Substitutions in a nanobody against ribosome-binding factor A

The target was ribosome-binding factor A from a Deltaproteobacteria bacterium.

Target sequence: MHPYRRADRVAPLIQGEIARMLERGELHDPRLKKITITRVAMTDDLKLAKVYFSLIGVAAEVEEAKKGLASAKGLIKKSIGRNVYLRYVPEVEFHHDKGLEYSQRVDDLIKKIHEQDEHNPENK

Starting nanobody, numbered sequentially rather than by an antibody scheme: EVQLVESGGGQVETGGSLRLSCQASGSILGLILTAWFRQRPGKEREFVATIIGAGGYKTYGSSVKGRFTISRDNAKSTVYLQMNSLKPEDTAVYYCYALKGNQDSWGQGTQVTVSS

Computed backbone of the complex, before any changes:
Amino acid sequence: MHPYRRADRVAPLIQGEIARMLERGELHDPRLKKITITRVAMTDDLKLAKVYFSLIGVAAEVEEAKKGLASAKGLIKKSIGRNVYLRYVPEVEFHHDKGLEYSQRVDDLIKKIHEQDEHNPENK
Amino acid sequence: EVQLVESGGGQVETGGSLRLSCQASGSILGLILTAWFRQRPGKEREFVATIIGAGGYKTYGSSVKGRFTISRDNAKSTVYLQMNSLKPEDTAVYYCYALKGNQDSWGQGTQVTVSS
């Protein structure tokens, strides 16, 4: 059964649209290459979408991703208006999803990912 | 919770190829990452390859780089591992892995056996 509240039904559609834009490279911003849209929280009046993202990376990369998302906001809202059925195109806020913790095996993977970025000190 | 089902394992000769598949129960674009790990006989589970984020950034373990390719088909919610130039050292149980929020999920594994 679908949720009664339209905000709960629409939020996943907005999440999916932004994820498809990232997947297809439509945003053209290298600061966004490793982000995931983890959830969207809509106000009940559907006028505001709080878009939460996660990034496997250091704090500086998170700050650059915020700037990339802010720069892309207009294009994101335009795509939402075209591809998600809404009476109004919502305002969009981007929030870092800070509460994520990982298992030890994922921590090792995260370390390897950081080593393979441009700042890797070893040639493997 | 993401359900993951691997397939495509089997026996192959040295130098051969296999493609593993991992079907996820929902959209993989919302996952923080998807990955392949393997457990070789007598060894701990080790990283093989991963796809990170909605944009699909990829990275590989050093022992498989250049021989294995991770890919995905988002419409089918499926992650693949193309394994080429297989060696006896690649014999292992291969596990699909997904991270959604704070929750990790593992498949049951598929056996790959590379004969001399």

All structures and binding effects described here were predicted by computation, and none was measured.

Trial 1 made the substitution Y57W in CDR2, and predicted recognition of the target was about equal to that of the starting design. Tryptophan lay against target K33 and K34 as tyrosine had, but gave up the hydrogen bond to target D117, suggesting that this bond was dispensable. The substitution was not kept.

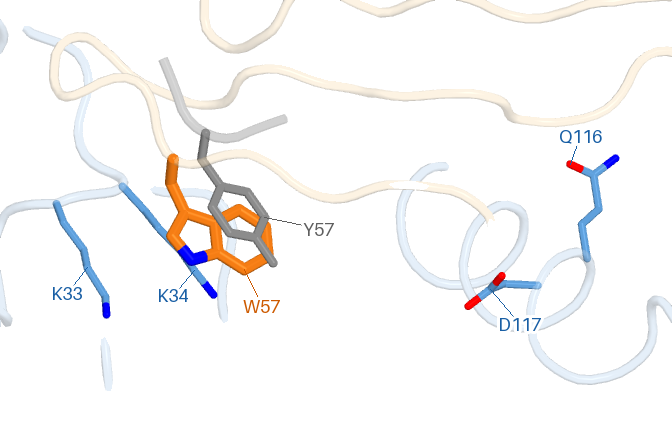
Y57W with target K33, K34 and D117, the old side chain in gray, the new one in orange and target residues in blue. In every panel, a dashed line is a polar contact in that particular model; some don't hold up in repeat predictions, and the text doesn't count them.

In trial 2, the variant with G55V and D104M showed poorer predicted binding. In CDR2, G55 had only grazed the target, whereas valine pressed against target L22 and K33. In CDR3, methionine replaced a hydrogen bond to target S103 with packing against S103 and V106. Either change could have been responsible, and both were dropped.

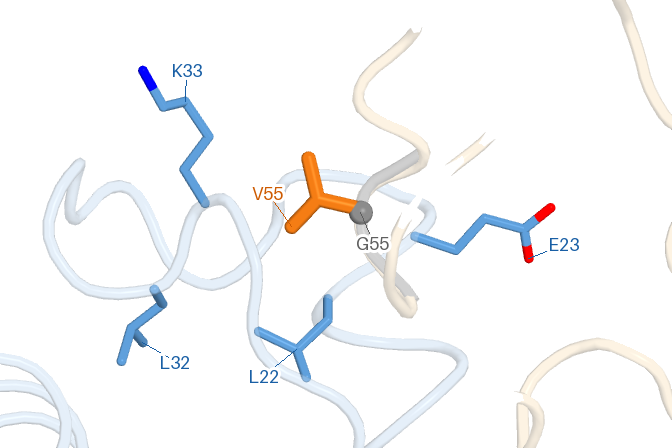
G55V with target L22, E23, L32 and K33.

In trial 3, the predicted effect of L31F and G53N on binding was strongly detrimental. Binder L31 had made a backbone hydrogen bond to target T36, and G53 had lightly touched target K34, I35 and T36. The variant could not be placed reliably on the target, leaving no new contacts to interpret, and it was discarded.

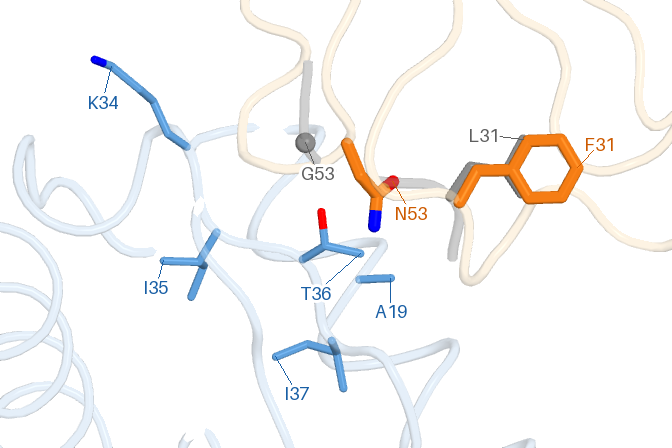
L31F and G53N with target K34, I35, T36 and I37.

Trial 4 introduced I32T in CDR1, and predicted recognition was far poorer than in the starting design. Isoleucine had rested on target S54 and I56. The variant had no dependable bound structure, but the smaller, more polar threonine may have covered this patch less well. Isoleucine stayed.

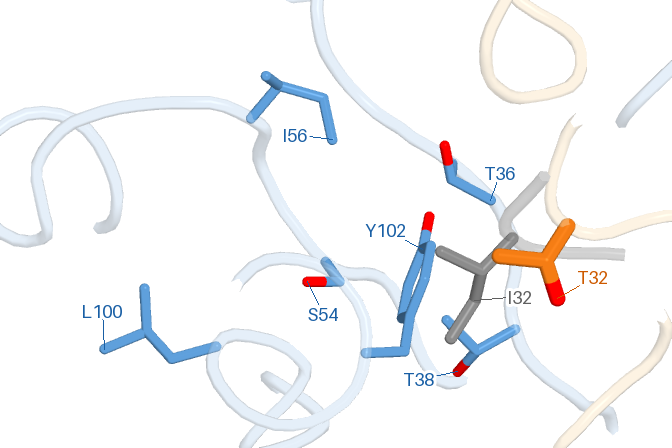
I32T with target T36, S54 and I56.

In trial 5, the G55Y variant showed poorer predicted binding. Glycine had sat close to target L22, E23, K33 and I35, yet the large tyrosine ring packed only against K33, so it may have been too bulky to settle there. Elsewhere, binder F37 took over from T50 in touching target L109. The substitution was dropped.

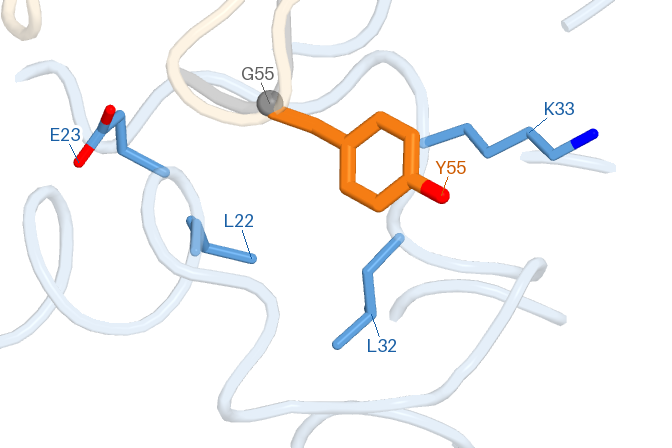
G55Y with target L22, E23, L32 and K33.

In trial 6, the computed effect of G53L on binding was severely detrimental, and glycine was retained. No reliable complex emerged. Binder G53 had lain beside target K34 to T36, and its neighbor A54 had formed a backbone-to-backbone hydrogen bond with target I35. A leucine side chain plausibly prevented such a close approach, as asparagine may have in trial 3.

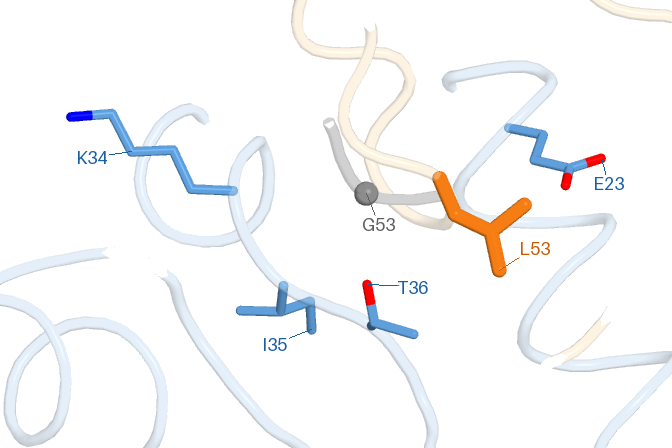
G53L with target K34, I35 and T36.

Trial 7 combined G55N with Y97L, and predicted recognition was poorer than in the starting design. Asparagine leaned on target K33. In CDR3, Y97 had packed against target V106, whereas the shorter leucine only brushed target L109. Crowding at position 55 and lost packing at position 97 were both possible causes, and neither substitution was kept.

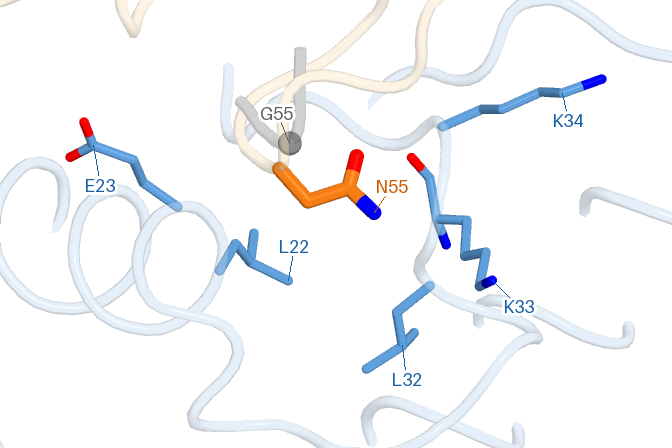
G55N with target L22, E23, K33 and K34.

In trial 8, the L99P variant showed much poorer predicted binding and was set aside. This CDR3 leucine had rested against the ring of target Y102. Proline restricts the backbone and lacks an amide hydrogen, so it might have distorted the loop, although the modelled complex was too uncertain to tell.

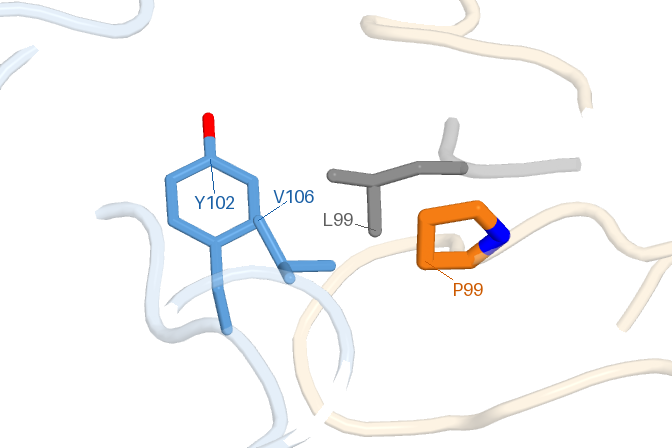
L99P with target Y102 and V106.

In trial 9, the predicted effect of L99F on binding was strongly detrimental. Phenylalanine preserved hydrophobic character, yet the variant found no convincing placement on the target. Together with the proline result, this suggested that the site beside target Y102 depended on the size and shape of leucine, which was retained.

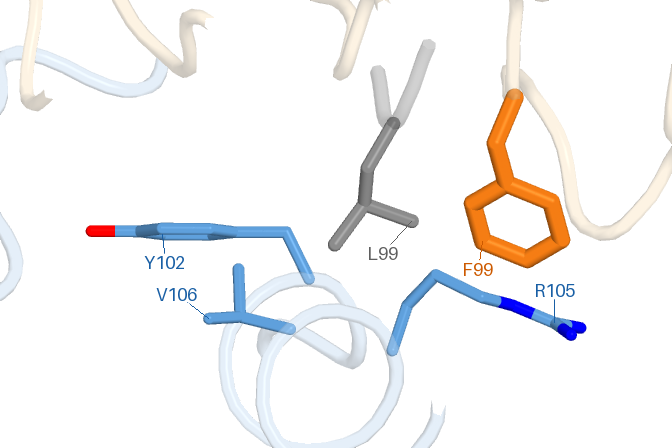
L99F with target Y102, R105 and V106.

Trial 10 introduced G30Y in CDR1, and predicted recognition improved over the starting design. Glycine had scarcely reached target T36 and I37, whereas tyrosine lay against Q15, G16 and A19 on a target helix. Small residues such as glycine and alanine leave a shallow surface that a ring can cover, which probably explained the gain. Binder T50 lost its contact with target L109, but this variant became the best design so far.

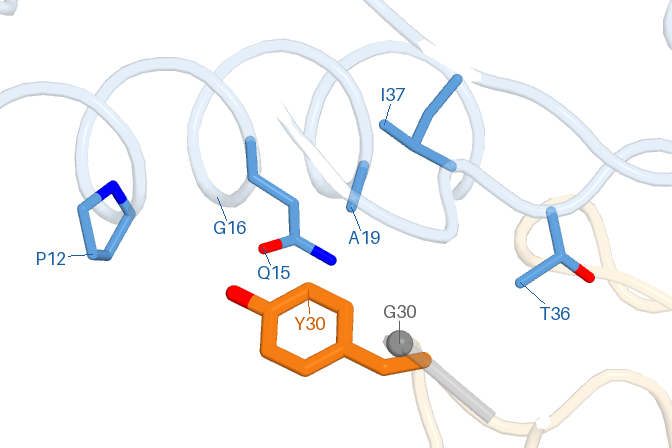
G30Y with target Q15, G16, A19, T36 and I37.

In trial 11, the Y57K variant showed far poorer predicted binding than the best design so far. Lysine still touched target K33 and K34 but lost the hydrogen bond to D117, while binder Y97 and L99 lost contact with target V106 and Y102, respectively. Since tryptophan had shed the same bond at no evident cost, likelier causes were the missing ring or a positive charge beside two target lysines. Tyrosine stayed.

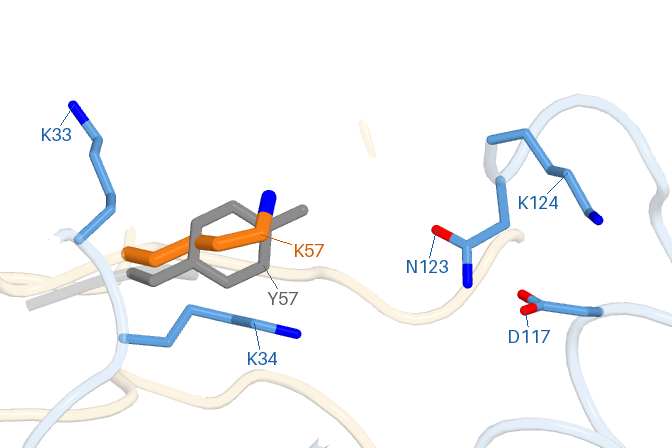
Y57K with target K33, K34 and D117.

In trial 12, the computed effect of G53L and L99R on binding was severely detrimental, and both were rejected. The variant gave no trustworthy bound structure. G53L had already been very damaging alone and could have accounted for the result, so the cost of a charged arginine beside target Y102 remained unknown.

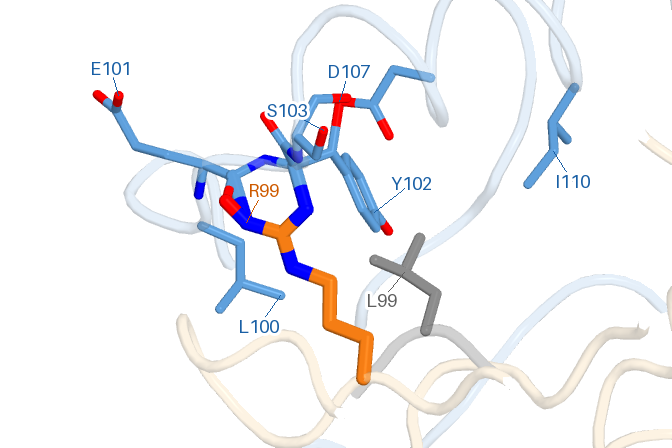
L99R with target L100, E101, Y102 and S103.

Trial 13 made the substitution G55A, and predicted recognition improved over the best design so far. Alanine packed against target K33, which glycine had only skimmed, and binder Y97 shifted from target V106 to L109. Valine, tyrosine and asparagine had also reached K33, so that contact alone did not explain the gain. A methyl group perhaps filled the space without crowding it, although the larger residues had been tried without Y30. G55A was carried forward with G30Y.

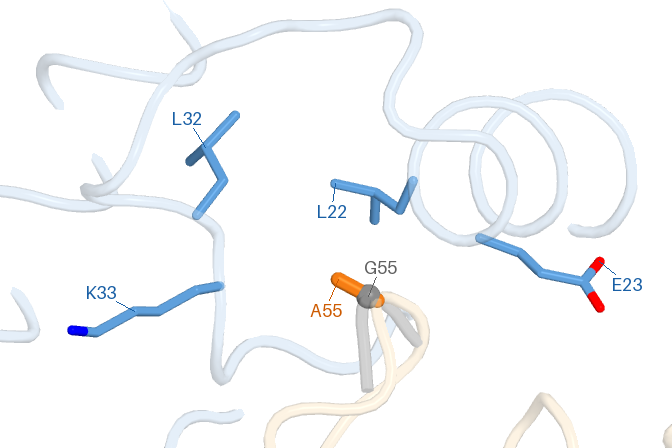
G55A with target L22, E23, L32 and K33.

In trial 14, the variant with L29F and D104N showed much poorer predicted binding. In CDR1, phenylalanine kept the contacts with target A19 and E23 and added R20, but binder Y30 lost target A19, I32 lost target S54, and Y57 no longer packed against target D117. Binder D104 had by now formed a salt bridge with target R105 and rested on V106, whereas neutral asparagine only grazed target S103 and V106. The lost charge pair, a displaced CDR1 or both could have been responsible. Neither substitution was kept.

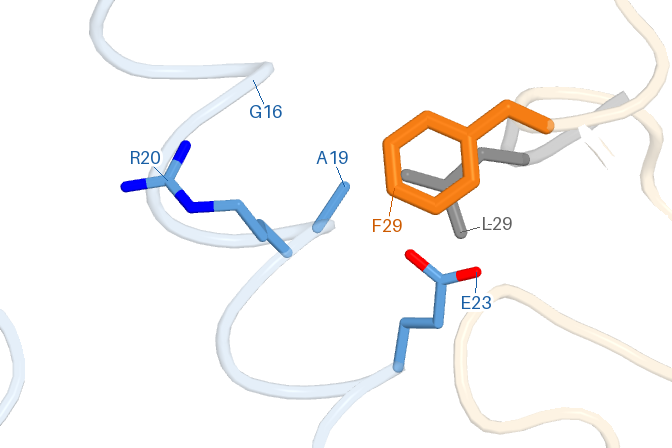
L29F with target G16, A19, R20 and E23.

In trial 15, the predicted effect of Y97S on binding was detrimental. Serine gained a hydrogen bond to target R105 but gave up the ring's contact with target L109. Binder F37 also moved from that leucine to target R105, and binder L99 lost target Y102. The new bond apparently could not repay the lost hydrophobic packing, and tyrosine was retained.

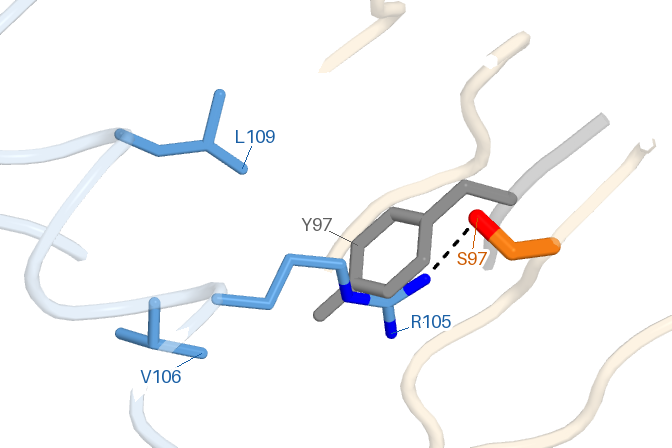
Y97S with target R105, V106 and L109.

Trial 16 combined L31Y with I52Q, and predicted recognition improved over the best design so far. Binder position 31 kept its backbone hydrogen bond to target T36. In CDR2, I52 had touched target K34 and I113, whereas glutamine lay against K34 and I56 and hydrogen-bonded to the I56 backbone. Binder I32 lost contact with target S54. The new bond was a plausible source of the gain, but neither substitution was tested alone. Both were kept.

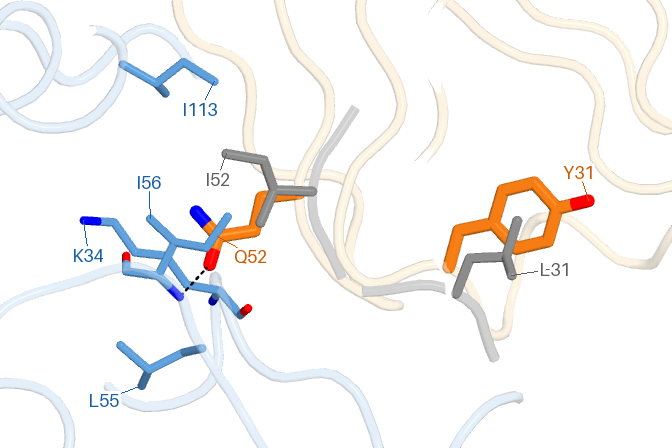
L31Y and I52Q with target K34, L55, I56 and I113.

The best design overall carried G30Y, L31Y, I52Q and G55A. Its interface was modelled with confidence, and it was predicted to bind far better than the starting nanobody.

Final sequence: EVQLVESGGGQVETGGSLRLSCQASGSILYYILTAWFRQRPGKEREFVATIQGAAGYKTYGSSVKGRFTISRDNAKSTVYLQMNSLKPEDTAVYYCYALKGNQDSWGQGTQVTVSS

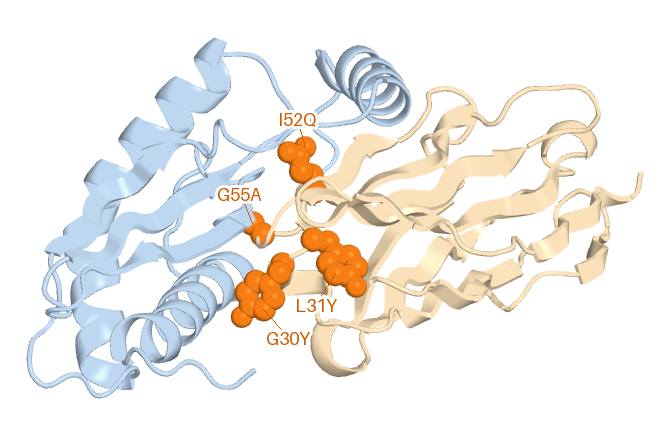
The whole final complex, with the target in pale blue, the binder in pale orange and the side chains that differ from the start as orange spheres.

The predictions favored a binder that engaged this target with all three loops. In CDR1, that meant an aromatic ring at position 30 over target Q15, G16 and A19, with L29 alongside and hydrophobic I32 against target I56. In CDR2, they favored glycine at 53 and alanine at 55, flanking the backbone bond from A54 to target I35, and an aromatic residue at 57 against target K33 and K34. Glutamine at 52, reaching the backbone of target I56, was favored in combination with tyrosine at 31. In CDR3, the preferred arrangement placed Y97 on target L109, L99 on target Y102 and acidic D104 opposite target R105, with framework F37 and W106 also covering target L109.

The predictions argued against bulky side chains at binder positions 53 and 55, lysine at 57, small polar replacements at 32 and 97, proline or phenylalanine at 99, and the pairing of L29F with D104N. The binder's glycines near the target each called for something different: position 30 gained from a large ring, position 55 from a methyl group, and position 53 from neither of the side chains tried.